Mutating a helical minibinder against shikimate kinase

The site addressed here, on a shikimate kinase from Cytophagales, posed a problem of mixed chemistry. Hydrophobic side chains lay among arginines and acidic residues, so a binder had to cover nonpolar surface while accommodating nearby charges of both signs.

The target sequence was: MKIYLIGMPGSGKTTLGREVAAHLAMEFVDLDEKIEAREQKSIPEIFSQHGEPYFRQVESALLHEWAASAKSFVMATGGGAPCFFDGIQAINATGISIFLDESIDELVKRTEKKSGRPLLQTADETELRNRLTTIRQNRLPVYQKASVVLQKADLQAVLKALRM

The starting design, a minibinder of 64 residues, was: QSYSPAAEANRKIIEEIKELAKKDFKLRLKEEKEKGEELTDELIEEIFEKVKKEAYYYMYLLLG

Modelled complex:
């Protein structure tokens, strides 16, 4: 059984994914952590040293490896993972995808709270909001292909959608 | 194969963040000079690496 959480950065995929995996006694997988382990460097370092296109190739390779495996898991995917190299097709062919459809207001709030480091001194919240809005608009056609779409998702909403 | 709107938006956002980082770096150097600090090669490199890390962290926070 494979369950994939998809959605924008800041939508709570990791936190909710851990809760779902614990409740169902399933392995929890954070795709970004698997990428960092494989590359032996942080994703920001991958971006700076190799560029985003390389990161997307590694991301897709690992997503397909996990999808093709015989393992059961709950996976928190990176925000872009479904959107490149037809990742949403691999996800939906092998398991159940759950789109965590959070509001822009909540995405901004969680993104600012999660940042344990200062962003650039020249960055501001209005620009962050505008960039997240643009990214979401472009990714939404992919995210909406999910098996399940949830707003204000919590453990009970996921379990109800899975009929468990 | 064609470029997706998501890929084009990512490229544009990365370019914008790189421009913000260039401005941030210049601002930090100006601030250090205003404090009376000597801009040694070591201090310049330290500031550059810090701005670079923050810029790529910002890219990751958005684009993940």
């Amino acid at each position: 059984m494979k369950i994939y959480l998809i959605g924008m950065p800041g939508s709570g995929k990791t936190t909710l994914g851990r809760e779902v995996a614990a409740h169902l006694a399933m392995e929890f997988v954070d795709l970004d952590e698997k990428i960092e382990a494989r590359e032996q460097k942080s994703i920001p370092e991958i971006f700076s040293q190799h560029g985003e296109p390389y990161f997307r190739q590694v991301e897709s390779a690992l997503l397909h490896e996990w999808a093709a495996s015989a393992k059961s898991f709950v996976m928190a995917t990176g925000g872009g993972a479904p959107c490149f190299f037809d990742g949403i097709q691999a996800i939906n062919a092998t398991g159940i995808s759950i789109f965590l459809d959070e509001s822009i207001d909540e995405l901004v709030k969680r993104t600012e709270k999660k940042s344990g480091r200062p962003l650039l001194q020249t960055a501001d919240e209005t620009e962050l909001r505008n960039r997240l809005t643009t990214i979401r608009q472009n990714r939404l056609p992919v995210y909406q292909k999910a098996s399940v779409v949830l707003q204000k998702a919590d453990l009970q909403a996921v379990l109800k959608a899975l009929r468990m | 194969q064609s470029y997706s709107p998501a890929a084009e938006a990512n490229r544009k956002i990365i370019e914008e963040i790189k421009e913000l980082a260039k401005k941030d770096f210049k601002l930090r150097l100006k601030e250090e000079k205003e404090k009376g600090e000597e801009l040694t090669d070591e201090l310049i490199e330290e500031i550059f690496e810090k701005v670079k890390k923050e810029a790529y962290y910002y890219m990751y926070l958005l684009l993940g």

All structures and changes in binding described here were computational predictions, and none was checked by experiment. The binder met the target with two helices. In each trial, a script introduced a pair of mutations into the working design, meaning the best binder so far, and the variant was ranked against it.

1. Mutating asparagine 10 to arginine and alanine 55 to methionine was predicted to be harmful. On the first helix, Arg10 replaced a hydrogen bond to target Glu52 with a salt bridge and reached target Phe84, while binder Ile14 lost its contact with Glu52. On the second, Met55 only grazed target Leu120, against which the alanine had rested. The lost packing may have outweighed the new charge pair, and the starting design was retained.

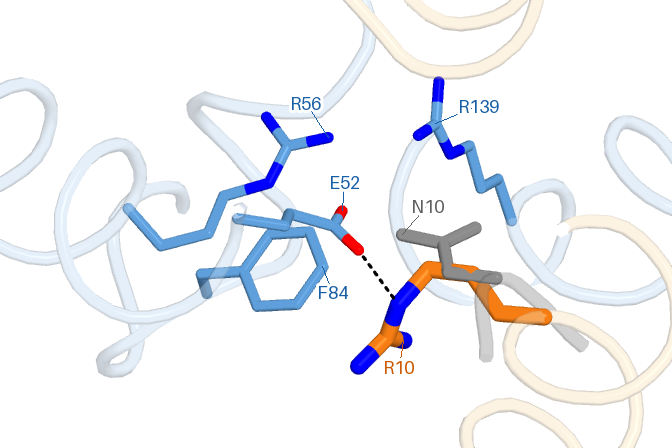
Asparagine 10 to arginine is shown with the old side chain in gray, the new one in orange, and target Glu52, Arg56, Phe84 and Arg139 in blue. These views use one predicted model apiece and draw its polar contacts as dashes; the description keeps to bonds found in a majority of the models.

2. With alanine 6 changed to proline and lysine 12 to methionine, the variant ranked higher. Ala6 had made no lasting contact, whereas Pro6 nestled against target Cys83, Phe84, Asn138 and Arg139, and binder Ala9 also met Asn138. Position 12 had no stable partner before or after. Proline is often tolerated near the start of a helix, and its ring plausibly suited this patch, although the mutations were not tested separately. Both entered the working design.

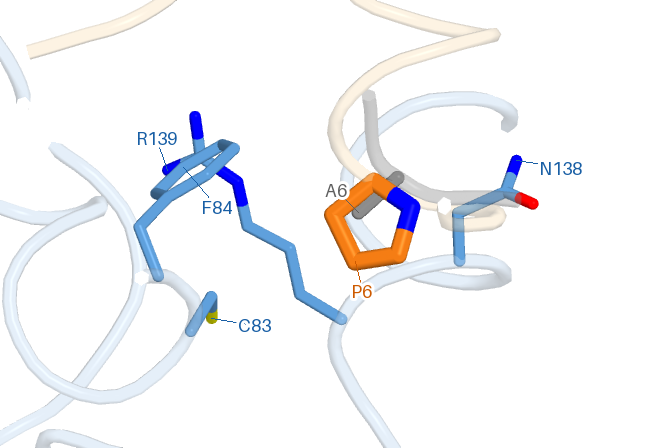
Alanine 6 to proline is shown with target Cys83, Phe84, Asn138 and Arg139.

3. The combination of asparagine 10 to methionine and leucine 27 to tyrosine ranked far lower and was discarded. Met10 gave up the hydrogen bond to target Glu52 and lay against target Ile135 and Asn138, while residue 27 shifted from target Gln121 to Leu120. Binder Pro5, Ala9 and Ile14 all lost contacts, suggesting that the first helix was less well seated.

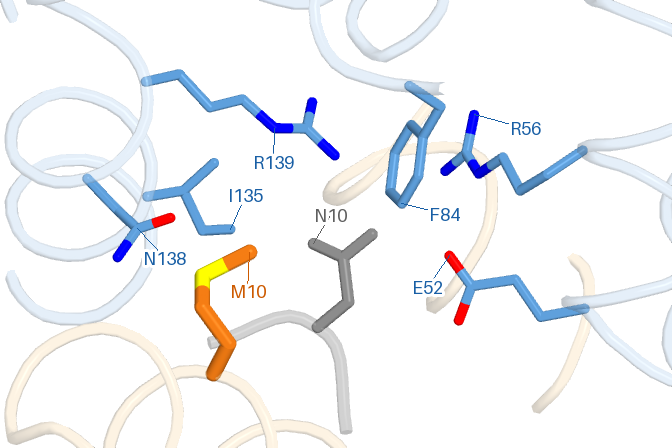
Asparagine 10 to methionine is shown with target Glu52, Ile135, Asn138 and their neighbours.

4. Changing isoleucine 13 to glycine and leucine 62 to phenylalanine was predicted to be very harmful, and neither was kept. Ile13 had rested on target Arg131 and Ile135, and Leu62 on target Arg131 and Leu132. The variant could not be placed reliably, so its contacts were unknown. Glycine may have removed packing and weakened the helix, or phenylalanine may have been too bulky.

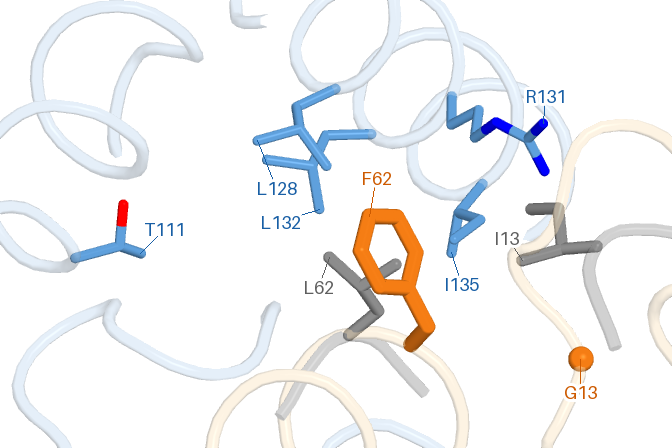
Isoleucine 13 to glycine and leucine 62 to phenylalanine are shown with target Arg131, Leu132 and Ile135.

5. Tyrosine 60 to methionine, together with glycine 64 to leucine, ranked lower. Met60 preserved packing against target Ile43 and Pro44 but lacked the hydroxyl that had hydrogen bonded to target Asp32. The terminal Leu64 met target Ile43 and Phe55, and its backbone bonded to target Gly79 and Gly80 instead of Arg56. Either the loss of the tyrosine or the added bulk could have been responsible, and the working design stood.

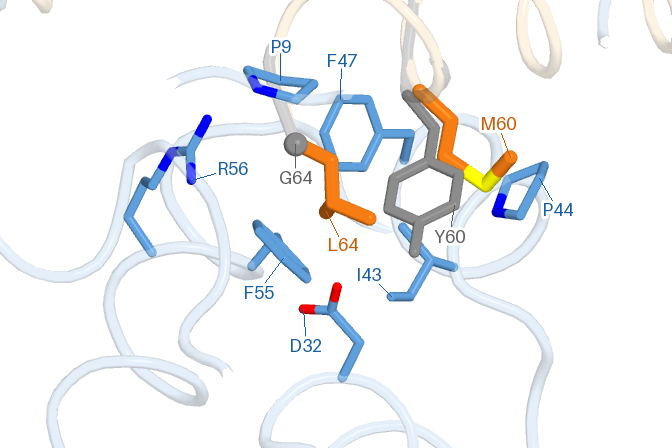
Tyrosine 60 to methionine and glycine 64 to leucine are shown with target Asp32, Ile43, Pro44, Phe55 and Arg56.

6. Mutating glutamate 16 to glutamine and leucine 27 to glutamine was predicted to be harmless, though neither was adopted. The salt bridge from position 16 to target Arg131 became a hydrogen bond. Residue 27 lost its hold on target Gln121, while binder Leu20 gained contact with target Thr122. A neutral polar partner thus appeared adequate for that arginine.

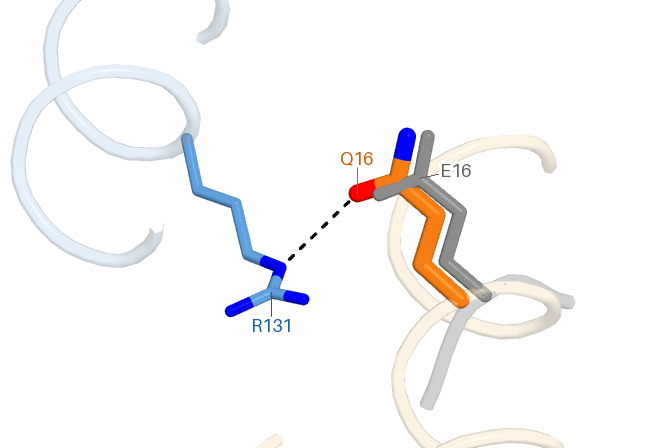
Glutamate 16 to glutamine is shown with target Arg131.

7. A variant carrying tyrosine 57 to aspartate and leucine 61 to aspartate ranked about level with the working design, which was retained. Asp57 scarcely reached target Pro44, the tyrosine's former partner, and Asp61 kept contact with target Lys114 but not Ser115. Tolerance of two carboxylates suggested that these second-helix positions were partly exposed to water.

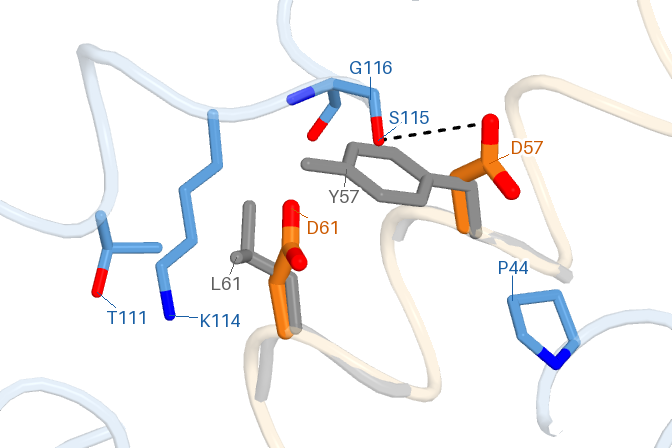
Tyrosine 57 to aspartate and leucine 61 to aspartate are shown with target Pro44, Lys114 and Ser115.

8. Proline 6 to threonine and alanine 21 to methionine left the ranking about the same and were not carried forward. Of the proline's target partners, Thr6 kept only Phe84, and binder Pro5 and Ala9 withdrew from target Asn138. Position 21 had no persistent contact in either form. These losses did not explain the unchanged ranking, but proline evidently was not essential.

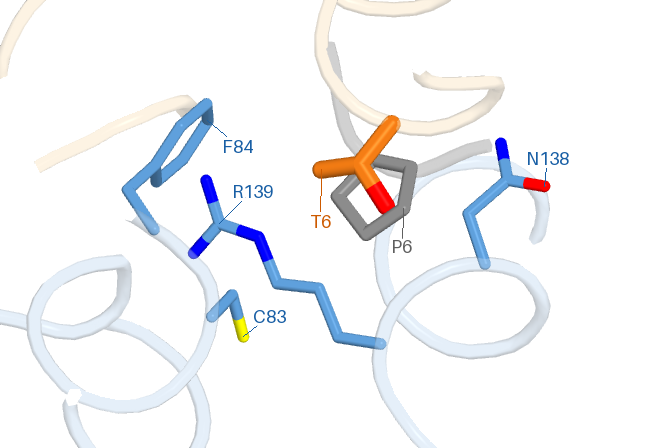
Proline 6 to threonine is shown with target Cys83, Phe84, Asn138 and Arg139.

9. Changing proline 6 to glutamate and alanine 9 to leucine was predicted to be neither helpful nor harmful. Glu6 touched target Phe84 and formed a salt bridge with target Arg139, while the larger Leu9 spread from target Asn138 onto Thr134 and Ile135 as well. These gains may simply have offset the packing lost with the proline. The working design was unchanged.

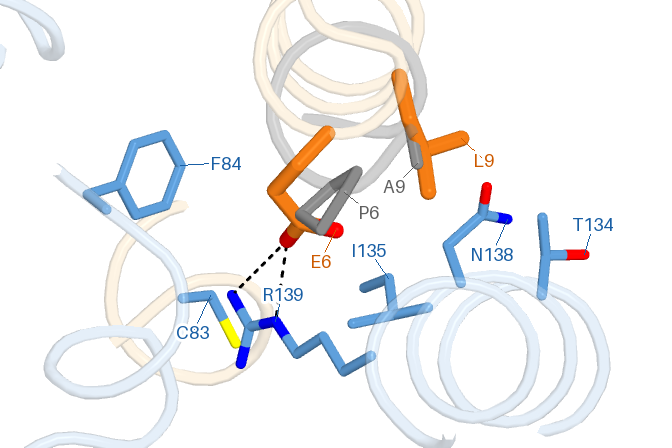
Proline 6 to glutamate and alanine 9 to leucine are shown with target Phe84, Thr134, Ile135, Asn138 and Arg139.

10. With aspartate 24 changed to glutamate and tyrosine 56 to glycine, the variant ranked lower and was set aside. Glu24 kept contact with target Leu119 but lost Leu120. Tyr56 had covered target Pro44, Phe47 and Ser48, which glycine hardly reached. Uncovering this largely nonpolar patch and loosening the second helix were plausible causes, although a contribution from position 24 could not be excluded.

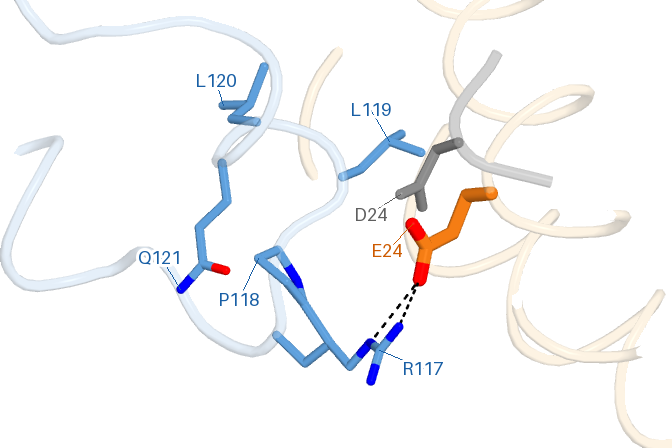
Aspartate 24 to glutamate is shown with the target loop from Arg117 to Gln121.

11. The pairing of isoleucine 14 to alanine with leucine 27 to isoleucine was predicted to be harmless, and the working design stayed as it was. Ala14 no longer leaned on target Glu52, and Ile27 only brushed the leucine's partner, target Gln121. Both contacts seemed dispensable, though a new backbone hydrogen bond between binder Gly64 and target Gly80 may have compensated.

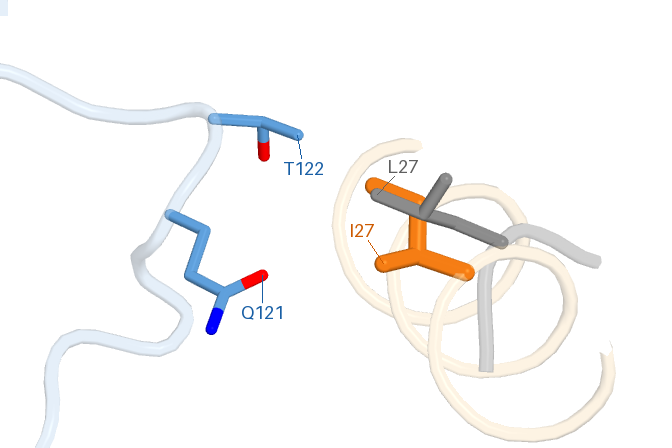
Leucine 27 to isoleucine is shown with target Gln121 and Thr122.

12. Asparagine 10 to aspartate, together with glutamate 16 to glutamine, ranked higher. Asp10 lost the hydrogen bond to target Glu52 and sat close to its like charge, but formed salt bridges with target Arg56 and Arg139. Gln16 again exchanged a salt bridge with target Arg131 for a hydrogen bond. Because that mutation had appeared harmless in trial 6, albeit with another partner, Asp10 was the likelier source of the gain, with attraction to the arginines presumably outweighing the repulsion. Both mutations joined the working design.

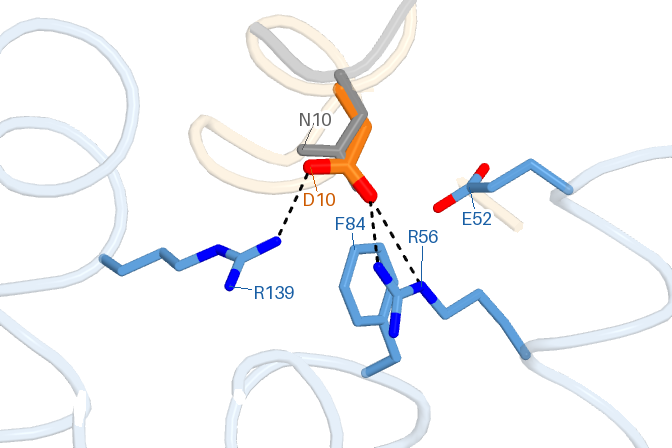
Asparagine 10 to aspartate is shown with target Glu52, Arg56, Phe84 and Arg139.

13. Mutating glutamate 37 to lysine and tyrosine 57 to aspartate made little difference to the ranking, and neither was kept. Position 37, in a binder loop, had no stable target contact with either charge. Tyr57 had now been hydrogen bonded to the backbone of target Lys114 and lain against target Leu119, whereas Asp57 merely skimmed target Pro44. As in trial 7, this tyrosine appeared replaceable.

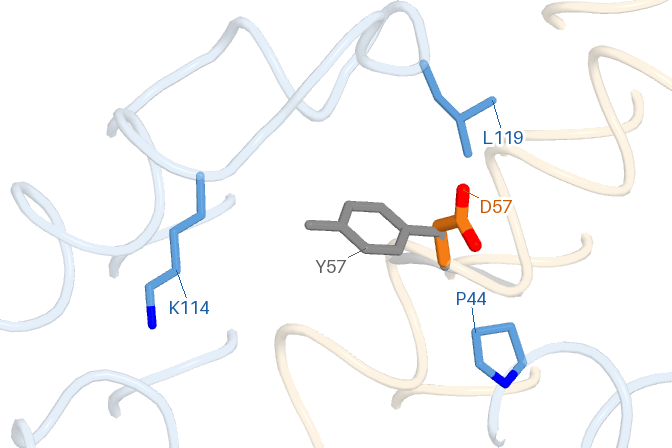
Tyrosine 57 to aspartate is shown with target Pro44, Lys114 and Leu119.

14. Glutamine 1 to asparagine and glutamate 54 to glycine were predicted to be harmless as a pair but were not adopted. The first residue went from no lasting contact to a faint one with target Phe85. Glu54 had lain against target Leu120, while Gly54 only grazed Leu119. Both positions were probably peripheral, and the second helix seemed to tolerate glycine here.

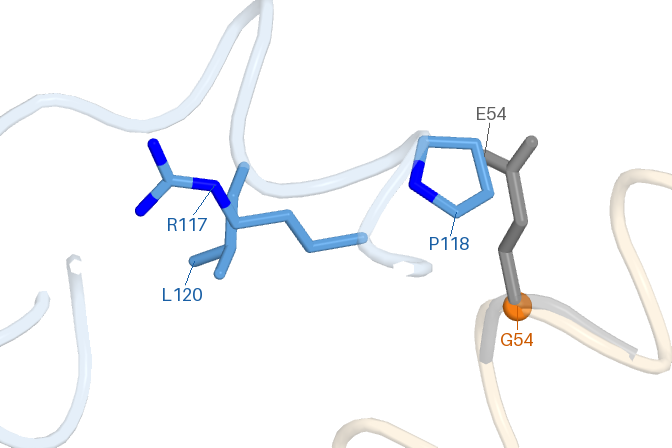
Glutamate 54 to glycine is shown with target Arg117, Pro118 and Leu120.

15. A variant carrying methionine 59 to leucine and leucine 62 to proline ranked far lower and was rejected. Met59 had contacted target Phe47, and Leu62 target Arg131 and Leu132, but no trustworthy arrangement of the new complex emerged. Proline lacks the amide hydrogen needed beyond a helix's first turn and may have distorted the binder's end. Both substitutions of Leu62 had now accompanied large losses, suggesting a need for leucine's shape, although neither was made alone.

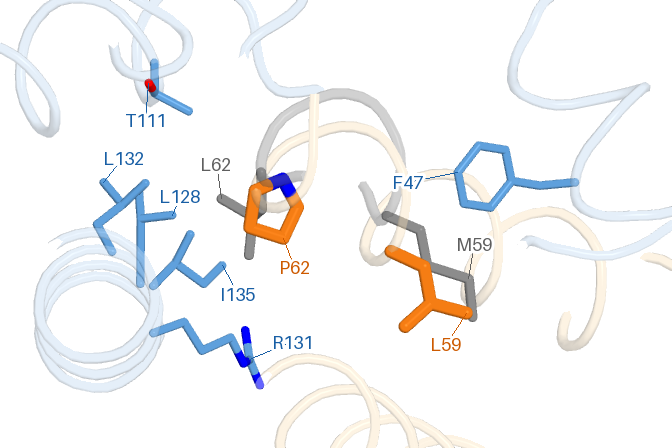
Methionine 59 to leucine and leucine 62 to proline are shown with target Phe47, Arg131 and Leu132.

16. Changing alanine 7 to serine and aspartate 10 to glutamate was predicted to be very harmful, so the working design stood. Residue 7 merely traded a glancing contact with target Phe84 for one with Asn138. Glu10 kept the salt bridge to target Arg139 but lost that to Arg56, while remaining near the negative charge of target Glu52. Binder Pro5 and Pro6 also lost packing. The extra methylene may have misplaced the carboxylate and disturbed the start of the helix.

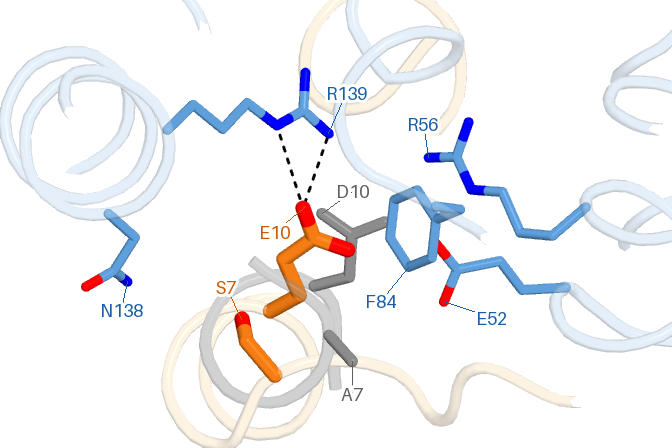
Alanine 7 to serine and aspartate 10 to glutamate are shown with target Glu52, Arg56, Phe84, Asn138 and Arg139.

17. With glutamate 32 changed to alanine and glycine 64 to alanine, the variant ranked about the same and was not taken forward. Binder position 32 had no steady partner either way. Ala64 touched target Phe55 and exchanged a backbone hydrogen bond to target Arg56 for bonds to Gly79 and Gly80. Binder Tyr60 lost contact with target Asp32, which suggested that losing this hydrogen bond was not enough to explain trial 5.

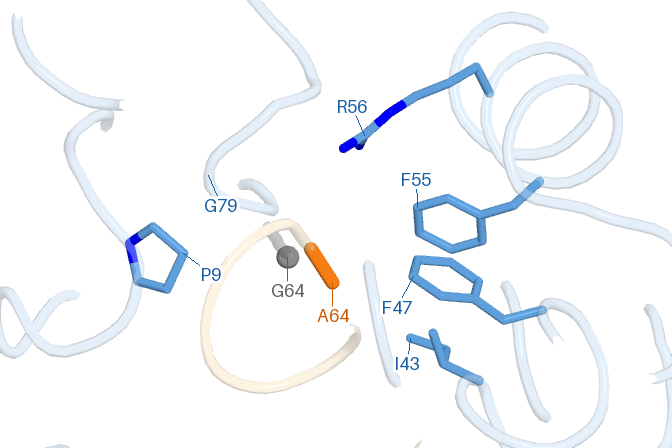
Glycine 64 to alanine is shown with target Phe55, Arg56 and Gly79.

18. Mutating glutamate 31 to glutamine and leucine 61 to aspartate was predicted to be harmless, and the working design was retained. Gln31 hydrogen bonded to target Gln121, which the glutamate had hardly reached. Asp61 stayed against target Lys114 but lost Thr111. As in trial 7, position 61 did not appear to need a hydrophobic side chain.

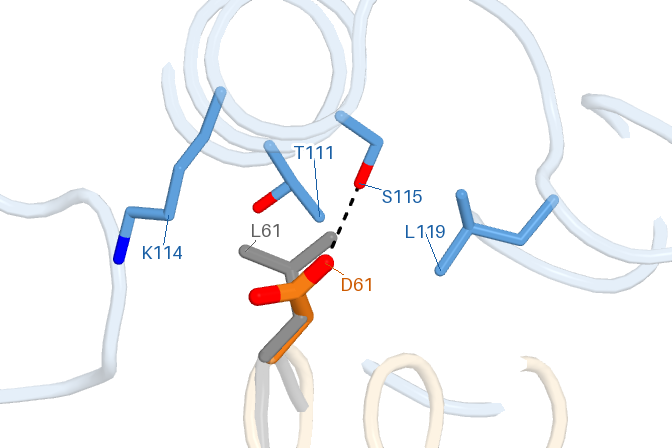
Leucine 61 to aspartate is shown with target Thr111, Lys114, Ser115 and Leu119.

The best design overall was that of trial 12, which ranked higher than the start and had a confidently predicted interface. It carried alanine 6 to proline, asparagine 10 to aspartate, lysine 12 to methionine and glutamate 16 to glutamine.

Its sequence was: QSYSPPAEADRMIIEQIKELAKKDFKLRLKEEKEKGEELTDELIEEIFEKVKKEAYYYMYLLLG

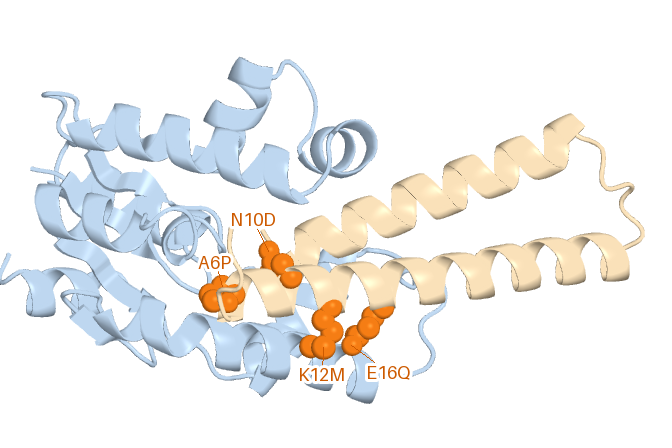
The whole final complex is shown with the target in pale blue, the binder in pale orange, and side chains that differ from the start as orange spheres.

On the binder's first helix, the predictions favored a short acidic side chain at position 10, able to pair with both Arg56 and Arg139 of the target. Length seemed to matter as well as charge, since variants with arginine, methionine or even glutamate there ranked lower. Proline at position 6 suited the patch around target Phe84, although variants with threonine or glutamate did about as well. At position 16, a neutral hydrogen-bonding group appeared sufficient for target Arg131.

Elsewhere, the predictions favored preserving nonpolar packing: binder Ile13 and Leu62 against the target helix bearing Arg131, Leu132 and Ile135, and binder Tyr56, Met59 and Tyr60 over target Ile43, Pro44 and Phe47. These assignments remained inferences, because every mutation came with a partner. Binder positions 14, 54, 57 and 61 were more forgiving despite touching the target, and position 64 accepted glycine or alanine. The changes to avoid, by these predictions, were glycine in place of the large side chains at 13 or 56, phenylalanine or proline at 62, and methionine at 60 combined with a bulky terminal residue.